Mutating a minibinder against a SnoaL-like polyketide cyclase

The surface that the binder covered, on a SnoaL-like polyketide cyclase from Actinomycetes, was a stretch of β-strands bordered by helices and loops, with exposed hydrophobic side chains lying among charged ones. The binder had 82 residues, arranged as three helices and a tail.

Target sequence: MTIGEFARAWALAWNSHDSRQVLSLMTDDIVYSDDYAPSVMYGHADVETWLKALWTAFPDLEFEILGAYGPPDGSIGALRWRARATHQGEFAGVPATGRTVDVVGADFHQYRDGRMCQVRGIYDHLTLMRQLDI

Starting binder sequence: SLIEQASMVNPEAKQLAIDIEYDLKLYPEYLAKVKADPGNKKYQKRLEEINDQIMKDLSKLGKVAAKKYLPDGKDGFDKDNN

Predicted starting complex, target first:
Amino acid sequence: MTIGEFARAWALAWNSHDSRQVLSLMTDDIVYSDDYAPSVMYGHADVETWLKALWTAFPDLEFEILGAYGPPDGSIGALRWRARATHQGEFAGVPATGRTVDVVGADFHQYRDGRMCQVRGIYDHLTLMRQLDI
Amino acid sequence: SLIEQASMVNPEAKQLAIDIEYDLKLYPEYLAKVKADPGNKKYQKRLEEINDQIMKDLSKLGKVAAKKYLPDGKDGFDKDNN
């Protein structure tokens, strides 16, 4: 699977709002870092809890892939993405605002056997804060 | 870590990762300064500059890494520069 094919599968899984589809792209020992998660997440159970919380806060969260980059050996990858959502539940201690989110970010992945074994997500933090008026 | 991953690609990718991680440490420091003194336009401007640099470097990092492994775009894509 090329990095372009993986990026499309990644977006389809995230946009399905089905945790099983997203987790199927991750190894059992996934290490997942995200600035809006309370701590580094280890394994499918931690990630599933966070995915469900995220989709509760943003029930219409949608990713568009802006770019996908990686070596032919499939060992690592970078995805540039655009996230759009409506803030309709509690997020990072902030009650639902009803405001629109439209931010760019990037994911950096390590892969093992065609699945993510490490994730680092990095966001346009200032744009997000301003959109949510916080 | 991002720096470890980027180090395995090339020196330019490594330097971009170092710069991004430095600015990611600096961002919350300036966010705290802005929140403590919300009328301070210098802190607000500096926070904007830090965030803009992170976003610029993120875009560059993906493209710099890809050039070593995507000579004609067969293994990936970029909507900004196909």

In the starting model, the binder's first helix lay by target F108 and Q110, and its second by target I122 and H125. The third ran from target L126 to Y69, and the tail followed target residues 64 to 69. All structures and binding outcomes here were computed, and none was measured. Each mutant was made from the best design so far, the incumbent, and compared with it. Mutations always refer to the binder.

L47E was predicted to bind more weakly. In the third helix, L47 had rested against target L126, and with glutamate there the complex could not be modelled reliably. A charge probably made a poor neighbour for that hydrophobic side chain. The starting design remained the incumbent.

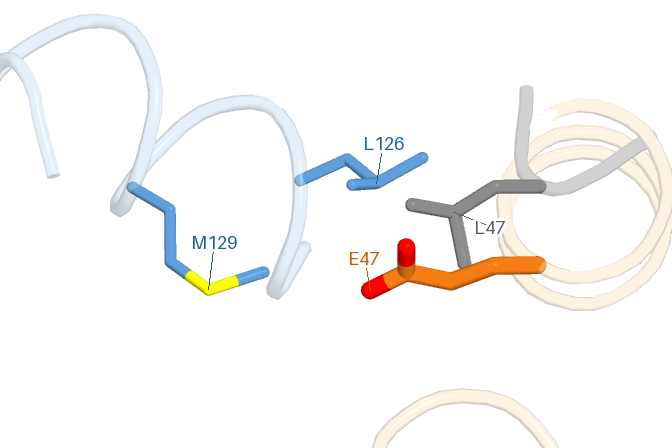
L47E beside target L126 and M129, with the old side chain in gray, the new one in orange and target residues in blue. The close-ups each come from a single predicted structure, whose polar contacts are dashed; the text counts only contacts that most of the models share.

For L2M/L31Y/L58G, predicted binding was weaker, and the binder's placement became uncertain. Binder L2 had touched target F108, L31 had touched target M129, and L58 had covered target A106, F108 and I122. Glycine removes a side chain and tends to destabilize a helix, making L58G a plausible culprit, though its effect was not separated from the others.

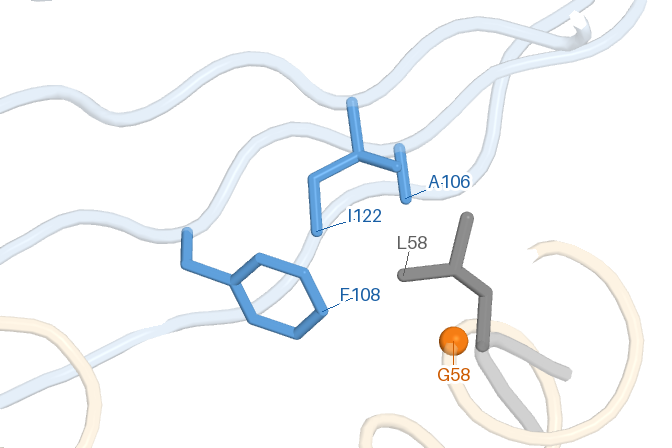
L58G with target A106, F108 and I122.

D75E left predicted binding about the same. In the tail, D75 had formed a backbone hydrogen bond with target G4, whereas the longer glutamate leaned against target P72. The charge was preserved and one contact replaced another, apparently an even trade. The incumbent stayed.

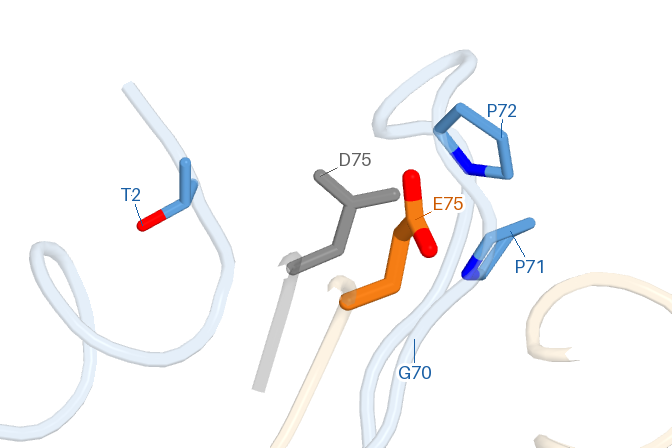
D75E with target T2, G70, P71 and P72.

L2A was expected to hurt. The leucine in the first helix had lain against target F108, and the alanine mutant had no dependable placement. A methyl group was probably too short to reach the target from here.

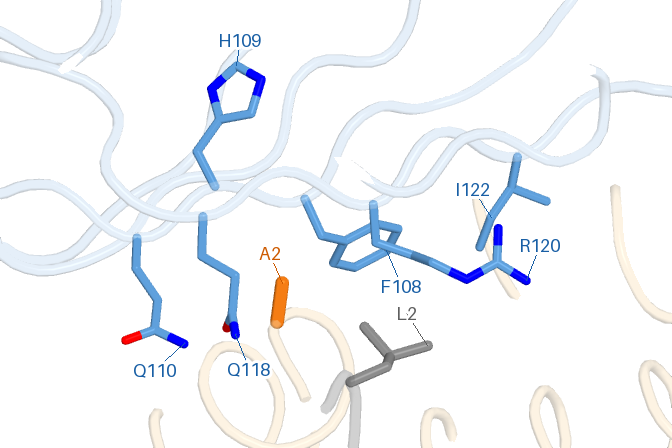
L2A with nearby target residues, including F108, R120 and I122.

With L2E/V9I/L61I, predicted binding hardly changed, and the mutant was not kept. E2 gave up target F108 for a salt bridge with target R120. I9 sat against target I76, which valine had only grazed, and I61 maintained the leucine's contact with target F108. Elsewhere, binder A65 took over from K63 against target Y69, and binder L58 lost target I122. Leucine was thus replaceable at position 2 in this combination, perhaps because glutamate, unlike alanine, could reach another partner.

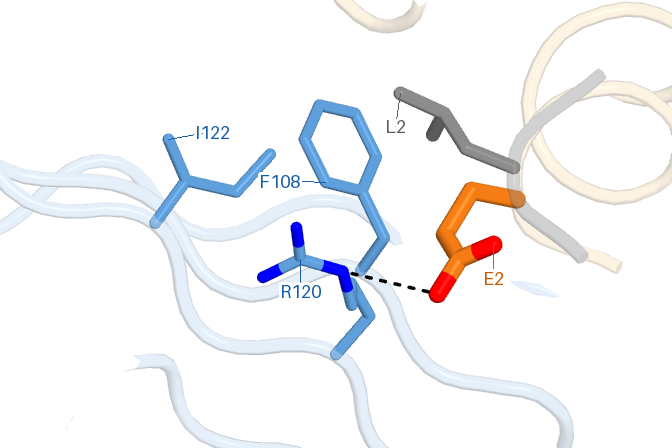
L2E with target F108, R120 and I122.

M55Y/D78E/D80E was predicted to bind far more weakly. Binder M55 had lain over target V104 and D124. In the tail, D78 had hydrogen-bonded to target Y69, and both aspartates had formed salt bridges with target R80. No trustworthy complex emerged for the mutant. A rigid ring might have crowded the site, or the longer acids might have misplaced their charges.

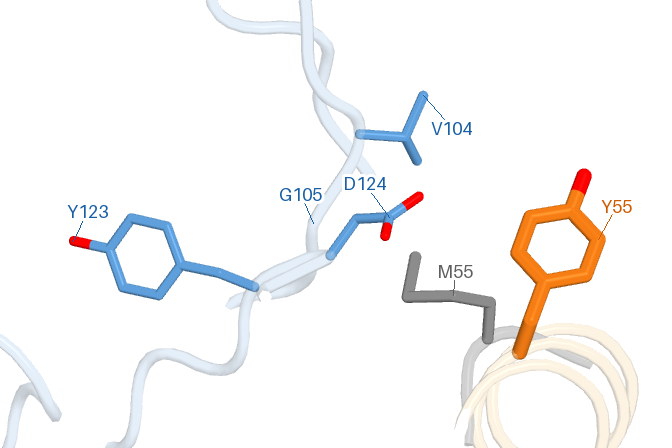
M55Y laid onto the earlier design's pose, with target V104, G105, Y123 and D124.

L24F also made predicted binding much weaker. L24, in the second helix, had fitted against target I122, and with phenylalanine the binder's position was left unresolved. Since both residues are hydrophobic, the likely problem was the size and shape of the ring.

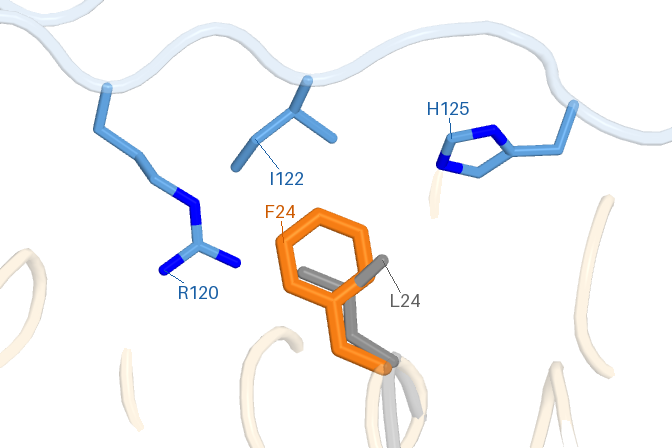
L24F laid onto the earlier design's pose, with target R120, I122 and H125.

K74R was expected to make little difference. Neither lysine nor arginine held a lasting contact with the target from this tail position, and the charge was unchanged. It was not carried forward.

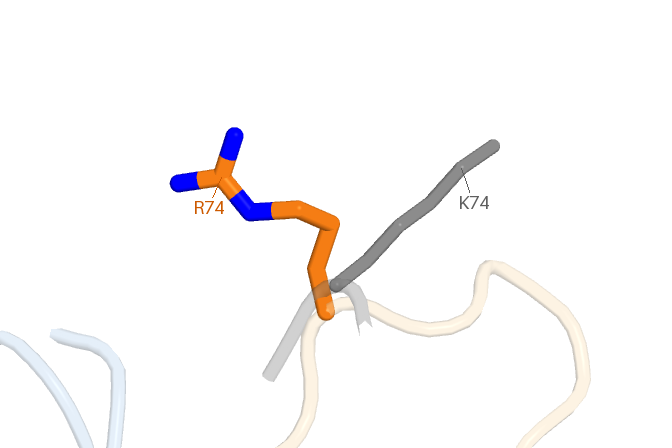
K74R, with no target residue close enough to be drawn.

K79Y was predicted to bind about as tightly as the incumbent, which stayed. K79 had formed a salt bridge with target E64 and a backbone hydrogen bond with target L66. Tyrosine lay against target I65 and G67 instead, while binder F77 lost target G4 and binder D78 lost its salt bridge with target R80. The new packing may have offset these losses.

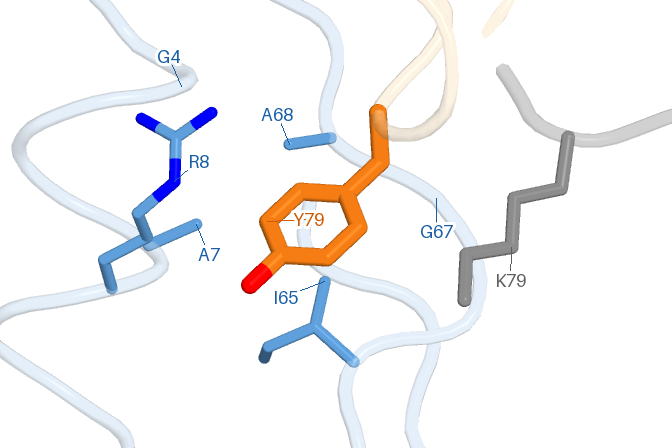
K79Y with the old binder laid onto the new pose, among target residues including I65, G67 and A68.

Q5R was predicted to bind more tightly and became the incumbent. In the first helix, glutamine had rested on target Q110, whereas the longer arginine hydrogen-bonded to target Q118. The binder shifted, bringing its L2 against target I76, H109 and Q110. Binder E21 lost its salt bridge with target R120, Y27 its hydrogen bond to the target L126 backbone, and L58 its contact with target I122. Better seating of the first helix seemed to outweigh those costs.

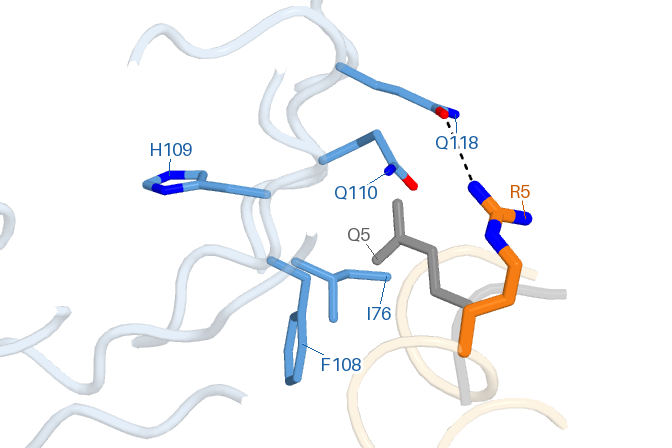
Q5R with target I76, F108, H109, Q110 and Q118.

G62P/A65L/Y69F, all in the third helix, was expected to be a weaker binder. P62 pressed against target Y69 and R80, where glycine had only brushed the tyrosine, and L65 kept alanine's contact with target Y69. Binder F69 retained target Y69 and G70 but lost P71 and P72, while binder L2 and A6 came away from target I76. Proline cannot donate a backbone hydrogen bond and may have distorted the helix, but it was not tested alone.

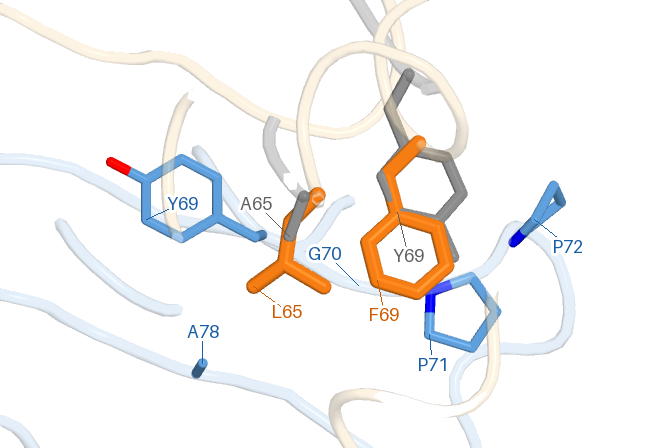
Y69F and A65L with target Y69, G70, P71, P72 and A78.

L24I weakened predicted binding. Isoleucine still met target I122, but binder L2 and A6 lost target I76, and binder I3 lost target R120. Branching nearer the backbone may have altered how the helices sat together. Together with L24F, this suggested that the site favored leucine's particular shape.

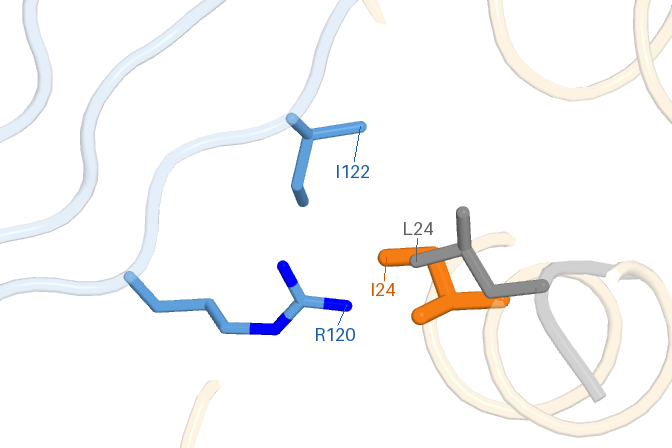
L24I with target R120 and I122.

For R5W/M8L/Y69F, predicted binding was far stronger, and this mutant became the incumbent. In place of arginine's hydrogen bond to target Q118, W5 spread over target I76, G77, A78, F108 and H109, hydrogen-bonding to the backbone of G77 and H109. L8 reached target I76 and Q110, where methionine had made no lasting contact. Binder F69 exchanged target P72 for I76.

The binder shifted again: its E21 regained target R120, L58 regained target I122 and L70 met target Y69, while L2 gave up target I76, H109 and Q110. Tryptophan's broad ring and hydrogen-bonding ability looked well suited to this largely nonpolar patch, although the gain could be credited only to the three mutations together.

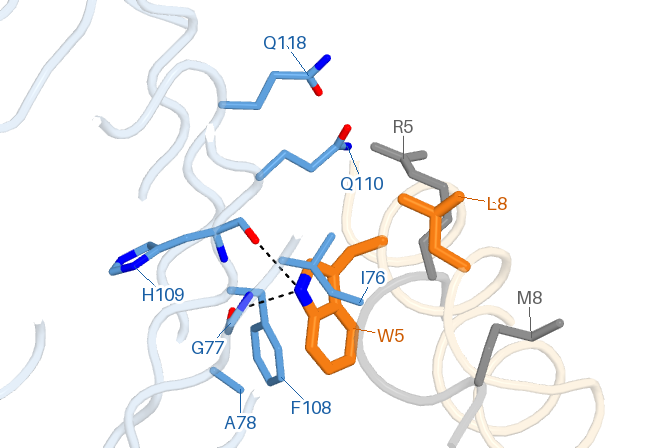
R5W and M8L among target residues including I76, G77, A78, F108, H109 and Q110.

A65L on its own was expected to help, and it was carried forward into a new incumbent. Both alanine and leucine touched target Y69, while binder L58 lost target A106 and binder F69 lost target I76. The contacts alone did not explain the gain, though leucine may have covered the ring more fully. Its earlier appearance in a mutant predicted to be weaker had involved accompanying mutations and a different incumbent.

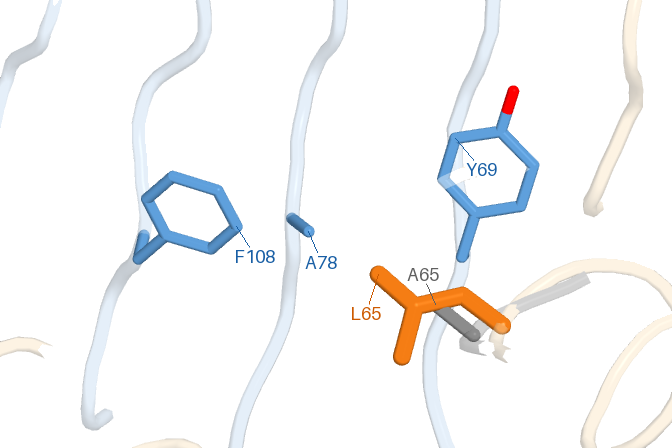
A65L with target Y69, A78 and F108.

Y27M had little effect on predicted binding and was not kept. In the second helix, tyrosine had hydrogen-bonded to target H125 and lain against H125 and L126, whereas methionine only skimmed H125. Binder L2 gained target I122, which may have compensated, or the tyrosine may have contributed little.

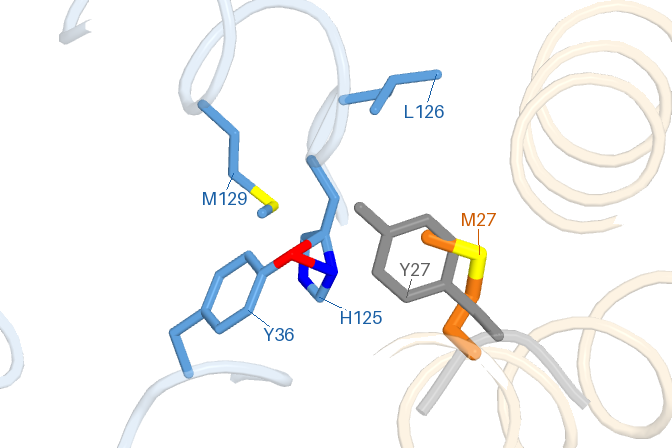
Y27M with target Y36, H125, L126 and M129.

L47M was expected to bind much like the incumbent, which stayed. The side chain moved from target L126 to M129, while binder K74 lost target P72 and binder D75 lost a salt bridge with target R8. Set beside L47E, this suggested that staying nonpolar mattered more here than exact shape.

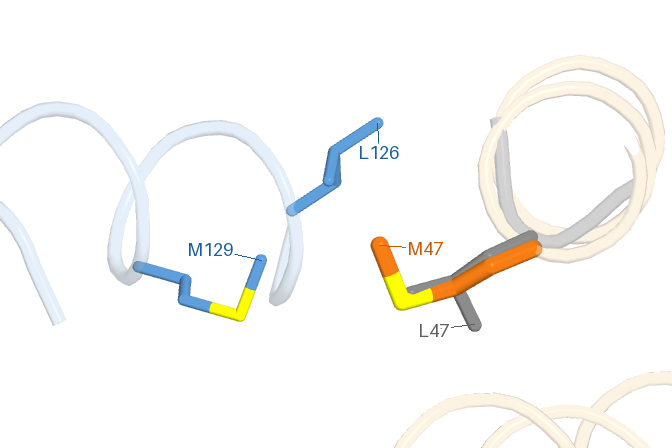
L47M with target L126 and M129.

M55Q/F69S/D78A was predicted to bind more weakly. Q55 preserved methionine's contact with target D124. Serine, however, lost the phenylalanine's hold on target Y69, G70 and P71, and alanine lost the aspartate's hydrogen bond to target Y69 and salt bridge with target R80. Binder A66 also left target Y69, although binder W5 gained it. Stripping partners from around that tyrosine was a likely cause, but no single mutation could be blamed.

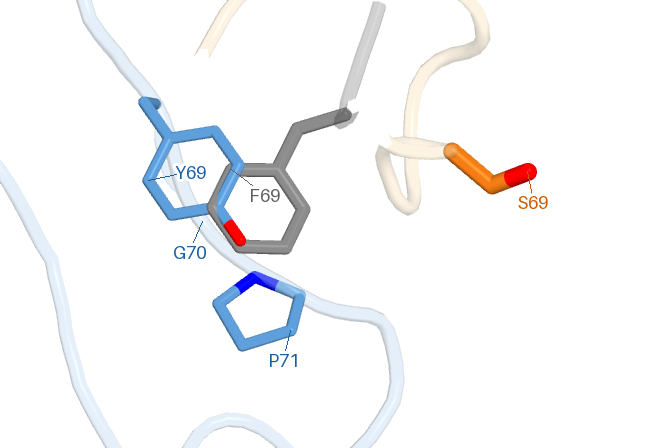
F69S with target Y69, G70 and P71.

The best design overall was the incumbent established by A65L, which differed from the start by Q5W/M8L/A65L/Y69F. Its predicted binding was far stronger than that of the starting design, and its interface was modelled with confidence.

Final binder sequence: SLIEWASLVNPEAKQLAIDIEYDLKLYPEYLAKVKADPGNKKYQKRLEEINDQIMKDLSKLGKVLAKKFLPDGKDGFDKDNN

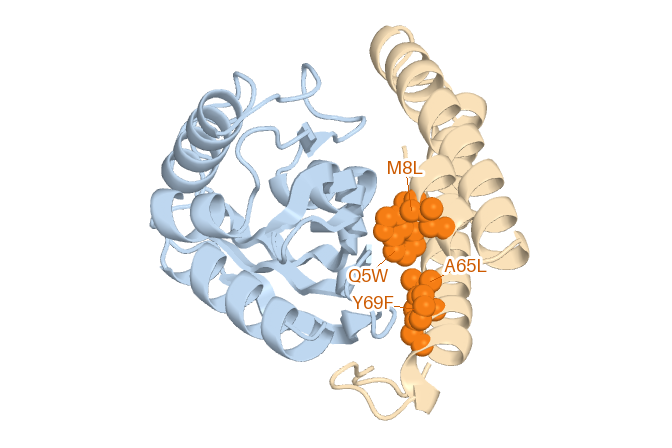
The whole final complex, with the target in pale blue, the binder in pale orange and side chains that differ from the start as orange spheres.

For this target, the predictions favored hydrophobic coverage of the strands. That meant tryptophan at binder position 5 together with leucine at 8 around target I76, F108 and Q110, leucine at 24 against target I122, and leucines retained at 58 and 61 beside target F108. Around target Y69, they favored leucine at binder position 65 and an aromatic ring at 69. Position 47 suited a nonpolar side chain near target L126 and M129. The best design also kept polar pairings, including binder E21 with target R120, E48 with target R130, N51 with target D124, and D78 and D80 with target R80, though none was tested by mutating it alone.

Binder positions 27, 74, 75 and 79 tolerated the replacements tried. The predictions argued against glutamate at 47, alanine at 2, and phenylalanine or isoleucine at 24. Less directly, because these came in combinations, they discouraged glycine at 58, proline at 62, tyrosine or glutamine at 55, serine at 69, and changes to the aspartates facing target R80.